Student: The target is the head decoration protein of Enterobacteria phage P21: MVTKTITEQRAEVRIFAGNDPAHTATGSSGISSPTPALTPLMLDEATGKLVVWDGQKAGSAVGILVLPLEGTETALTYYKSGTFATEAIHWPESVDEHKKANAFAGSALSHAALP

The starting binder is a nanobody: AVQLQASGGGFVQPGGSLRLSCAASGFTFSFWNMGWFRQAPGKEREFVSAIGWNGGSTYYADSVKGRFTISRDNSKNTVYLQMNSLRAEDTATYYCARLLALLLEEMRSPDGADVWGQGTQVTVSS

Co-folded model of the target and the binder:
Amino acid sequence: MVTKTITEQRAEVRIFAGNDPAHTATGSSGISSPTPALTPLMLDEATGKLVVWDGQKAGSAVGILVLPLEGTETALTYYKSGTFATEAIHWPESVDEHKKANAFAGSALSHAALP
Amino acid sequence: AVQLQASGGGFVQPGGSLRLSCAASGFTFSFWNMGWFRQAPGKEREFVSAIGWNGGSTYYADSVKGRFTISRDNSKNTVYLQMNSLRAEDTATYYCARLLALLLEEMRSPDGADVWGQGTQVTVSS
Repeated sequence: MVTKTITEQRAEVRIFAGNDPAHTATGSSGISSPTPALTPLMLDEATGKLVVWDGQKAGSAVGILVLPLEGTETALTYYKSGTFATEAIHWPESVDEHKKANAFAGSALSHAALP
Repeated sequence: AVQLQASGGGFVQPGGSLRLSCAASGFTFSFWNMGWFRQAPGKEREFVSAIGWNGGSTYYADSVKGRFTISRDNSKNTVYLQMNSLRAEDTATYYCARLLALLLEEMRSPDGADVWGQGTQVTVSS
């Protein structure tokens, strides 16, 4: 497993809303369908694998997907820390604003609107 | 299998134009940043242009700004490079690539790509 440090870049595409480090990790994927980068992730209680965060419980999102998936991968890379732009995150369609605001509560991840 | 097929190269006089195409298959094209690189004989592969997945944000090497335009058509799984006002210095093999990261620095490096197309030759000669 290779841990990759990503240097934040001030470019036309803004995905970070803070200067804190965005560290990554690799985990087991339970994702079975095409999934874009910057999708919030949660642990599946039955399997312990990482799946798309379903938006049902605030504080249950544990990561943010680094690279897109097709749904056949057995492993994935996710951000485990950093402050992300709220506008760049691919939120579940049904998530309300309180669950969105506190999606990552208790983790080293946070999000904020771009200035 | 993930594949990129570049086409549209050829011979052109200085000041001329060419349009390169890169057809993608085997992955969800609309999720990925895409780029063009080029390599002249005896030189390192260098960044030309990139386009973001999420709205078509575009990036160009300083040497091609104002002359080249990158675009994409997600319904055709294709990225394009319109090359105008071509110069002898633009002579190279042009490669399309699938880019690994959203960060601009990695998009500009050949190490920032995980899938490469076969090249298409562009020759600008008077």

Where do they meet?

Tutor: Mostly along target loops. With each chain numbered sequentially, the binder's CDR1 loop sits against target P34 to P36, P68 and E70. CDR2 meets target E12, V13 and H90, while CDR3 reaches hydrophobic target residues including I15, F16, L38 and L67. All structures and binding outcomes here are computed predictions, with no assay behind them.

Student: How does a candidate with F31I, G52I and G55D fare?

Tutor: It is predicted to bind far better and becomes the baseline. In CDR1, I31 keeps phenylalanine's contacts with target P34, T35, P36 and P68. In CDR2, I52 reaches target V13, where glycine had no stable contact, while D55 finds no lasting partner. Added hydrophobic packing may help, but the pose also shifts, and no single swap can take the credit.

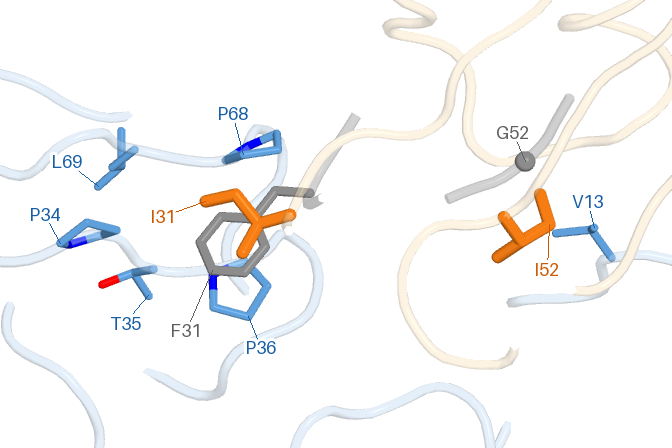
F31I and G52I near target V13, P34, P36 and P68, with old side chains gray, new ones orange and target residues blue. Dashes in these pictures mark polar contacts in a single prediction; some don't hold up in repeat predictions, and the text doesn't count them.

Student: What about T28R, I31P and Y59Q?

Tutor: The calculation strongly disfavors them. In the baseline, T28 hydrogen-bonds to target E70, I31 covers the target's proline patch, and Y59 in CDR2 hydrogen-bonds to target backbone. The candidate has no reliable pose, so its contacts are unknown. Proline could distort CDR1, but that is conjecture.

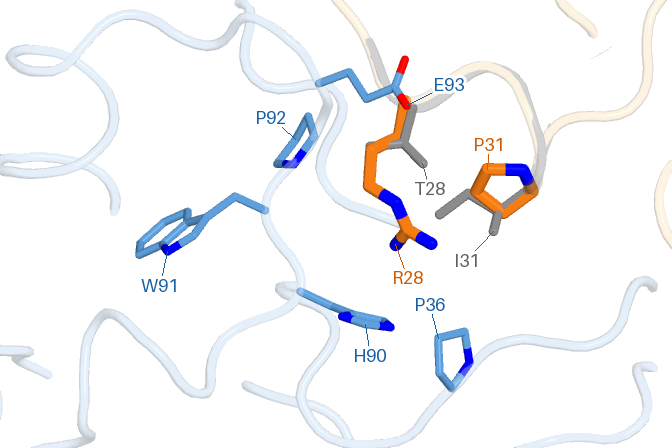
T28R and I31P, with the old binder overlaid on the new pose, near target P36, H90 and W91.

Student: And W32Y with L100P?

Tutor: This pair is predicted to bind better and is carried forward. Y32 in CDR1 rests on target P68 as tryptophan did, and adds a hydrogen bond to target E70, a natural partner for a hydroxyl. In CDR3, P100 only grazes target L67 and P68, whereas leucine packed against the former. The new bond may explain the gain, though neither swap is tested alone.

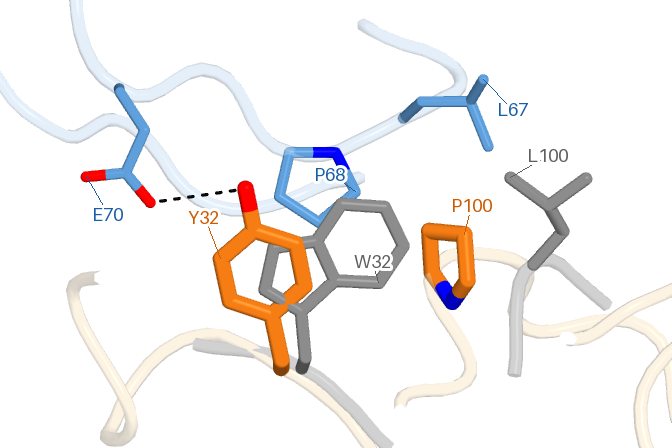
W32Y and L100P beside target L67, P68 and E70.

Student: What happens with T28H and W53F?

Tutor: Predicted binding is worse. H28 preserves threonine's contacts with target P34 and E70. W53 in CDR2 spans target P36 and H90, but the smaller F53 reaches only the proline, and binder L102 loses target I15. Either swap could be responsible.

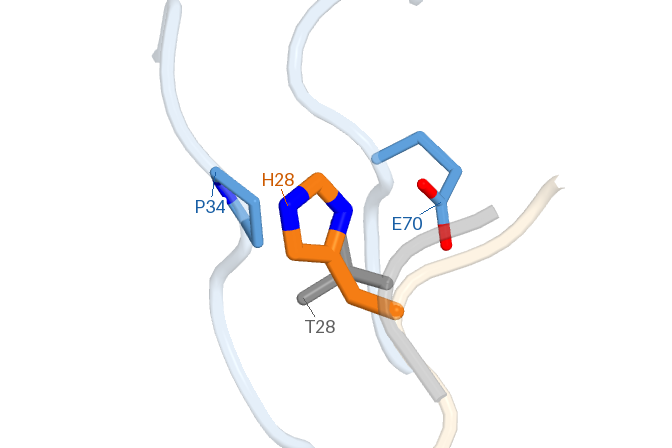
T28H beside target P34 and E70.

Student: And W53M alone?

Tutor: It is disfavored. Methionine still touches target P36 and H90, so the contacts don't explain the drop. Perhaps tryptophan's broad, rigid face suits those rings better than a flexible chain does.

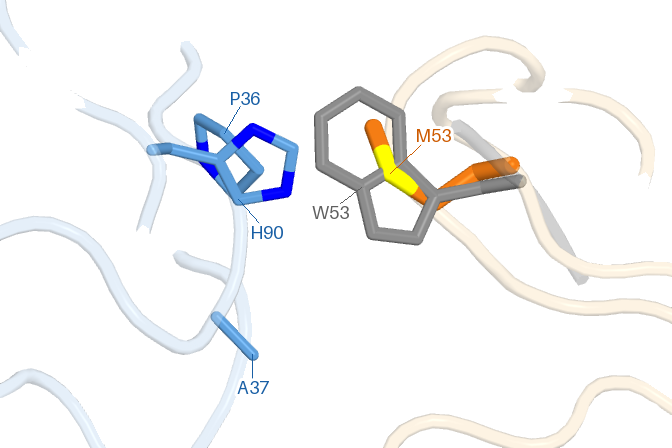
W53M near target P36, A37 and H90.

Student: How about L102V and L104V in CDR3?

Tutor: Predicted binding is about the same, so the baseline stands. V102 keeps target I15 and L38 but loses A37, and V104 only brushes target E12, which leucine lay against. A new salt bridge between binder D55 and target R14 may offset the lighter packing.

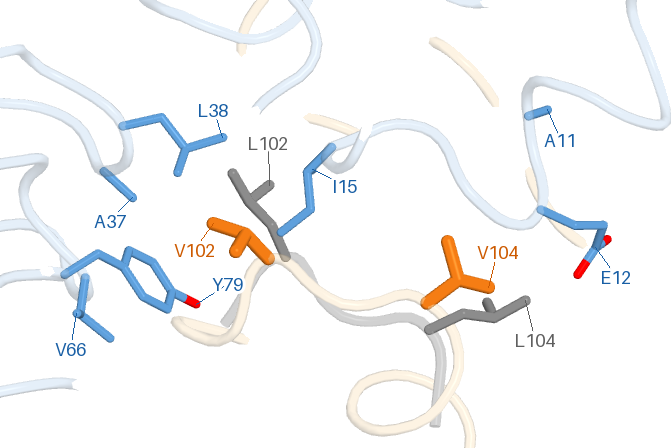
L102V and L104V near target E12, I15, A37 and L38.

Student: What do I31A and W53I do?

Tutor: That candidate is predicted to bind far worse, and no dependable pose emerges. Both swaps shrink side chains that lie against target P36 and nearby residues, so lost packing there is a plausible cause.

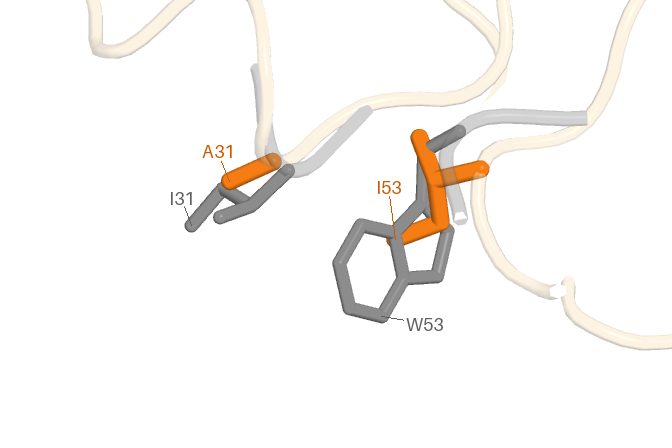
I31A and W53I, with the old binder overlaid on the new pose and no target residue close enough to draw.

Student: And A101F with L103F?

Tutor: The calculation is essentially indifferent, and neither is kept. F101 leans on target L67, which alanine hardly reached, and F103 meets target I15 and F16 just as leucine did. Extra aromatic bulk in CDR3 brings no evident benefit here.

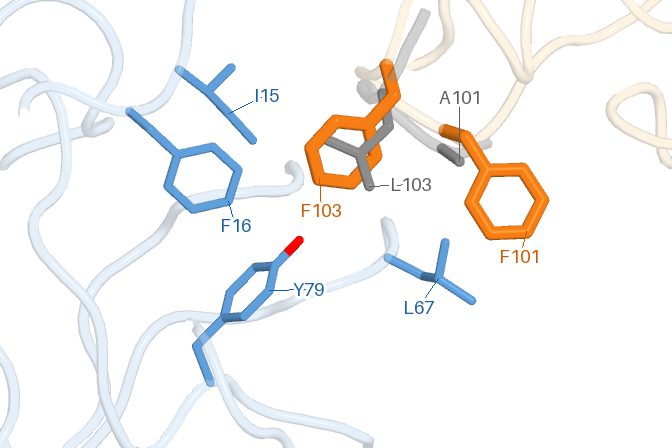
A101F and L103F near target I15, F16 and L67.

Student: What about I31V, W53N and Y59F?

Tutor: Together they are heavily disfavored. V31 loses target P68, while N53 loses target H90 and scarcely reaches P36. F59 stays against target E12 and V13 but lacks the hydroxyl to hydrogen-bond with their backbone. Binder L102 also leaves target I15 and L38. The blame cannot be divided among these losses.

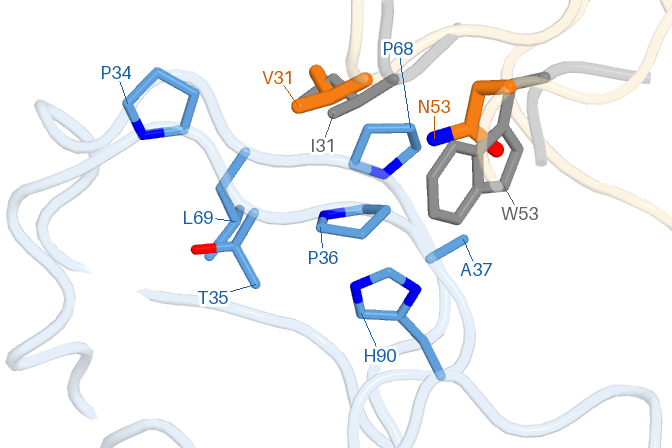
I31V and W53N near target P34, P36, P68 and H90.

Student: How does T28N do?

Tutor: It is predicted to bind worse. Like threonine, asparagine touches target P34 and hydrogen-bonds to target E70, so the local contacts offer no explanation. Farther away, binder L103 loses target I15, which might contribute.

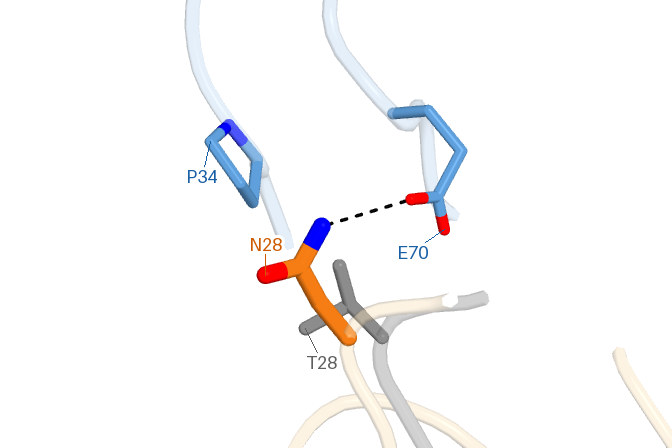
T28N beside target P34 and E70.

Student: And N54K in CDR2?

Tutor: The prediction hardly moves, and N54 stays. Asparagine has no consistent partner, whereas lysine hydrogen-bonds to the backbone of target E87, A88 and I89. The cost of desolvating and ordering a lysine may cancel that gain.

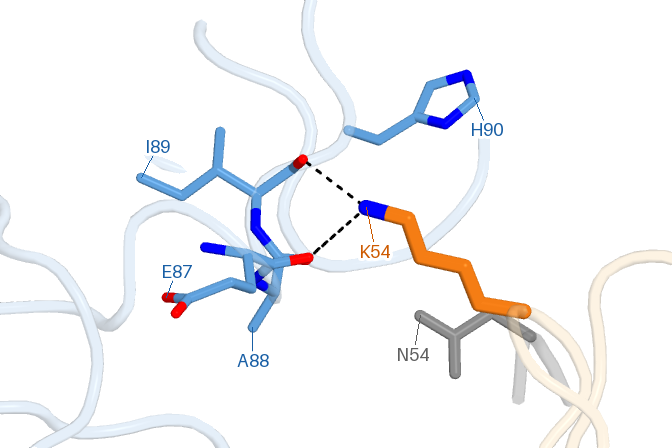
N54K near target E87, A88 and I89.

Student: Suppose I52N joins L102V and L104V?

Tutor: Predicted binding is level with the baseline, which is retained. I52 by now only skims target V13, and N52 similarly skims target R14. V102 again loses target A37, V104 keeps target E12, and binder D55 again pairs with target R14. In this setting, position 52 seems not to need a hydrophobic side chain.

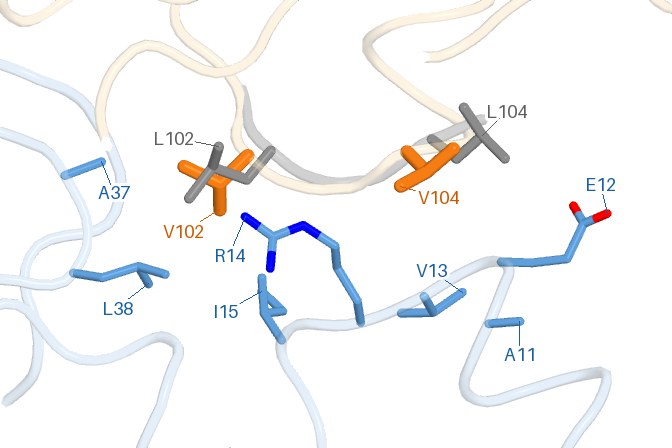
L102V and L104V near target E12, R14, I15 and L38.

Student: What about P100Y and L103V?

Tutor: They are slightly disfavored. Y100 presses on target L67 more than proline did, but the shorter V103 trades target I15 and F16 for A11. The pose shifts, and binder Y32 loses its hydrogen bond to target E70. New polar contacts with target R14 may soften those losses.

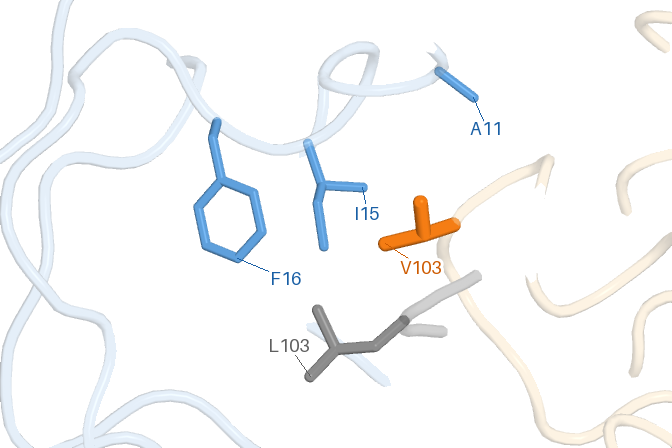
L103V near target A11, I15 and F16.

Student: And A101G?

Tutor: The calculation favors it, making it the new baseline. Glycine, like alanine, only grazes target L67, so that contact doesn't account for the gain. Its backbone freedom may help CDR3 settle next to the binder's rigid P100.

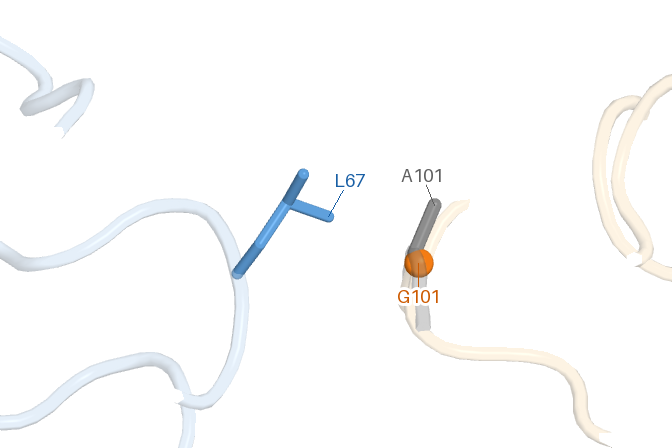
A101G beside target L67.

Student: Which candidate comes out best overall?

Tutor: That one, which carries F31I, W32Y, G52I, G55D, L100P and A101G. It has a confidently modelled interface and is predicted to bind far better than the start.

Its sequence is: AVQLQASGGGFVQPGGSLRLSCAASGFTFSIYNMGWFRQAPGKEREFVSAIIWNDGSTYYADSVKGRFTISRDNSKNTVYLQMNSLRAEDTATYYCARLPGLLLEEMRSPDGADVWGQGTQVTVSS

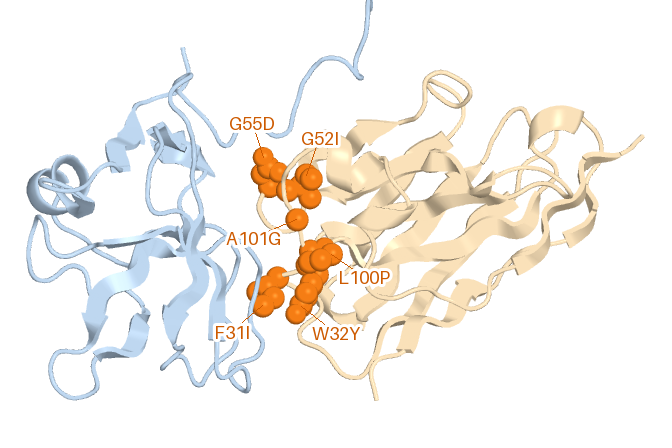
The final complex, with the target pale blue, the binder pale orange and side chains that differ from the start as orange spheres.

Student: So what does this target want from a binder?

Tutor: The predictions favor snug packing over its prolines, bordered by hydrogen bonds. That means hydrophobic I31 across target P34, P36 and P68, the large aromatic W53 against target P36, and T28 and Y32 bonding to target E70. Binder Y59 offers both a ring and a hydroxyl to the target loop around E12.

In CDR3, they favor proline and glycine at 100 and 101, followed by hydrophobic side chains for target I15, F16 and L38. Leucine or valine appears to serve at 102, and leucine or phenylalanine at 103. Binder positions 52, 54 and 104 look tolerant.

They argue against replacing T28 or W53. Shrinking I31 or L103 and removing Y59's hydroxyl also look risky, though that evidence comes only from combined swaps. Extra contacts alone do not guarantee better predicted binding.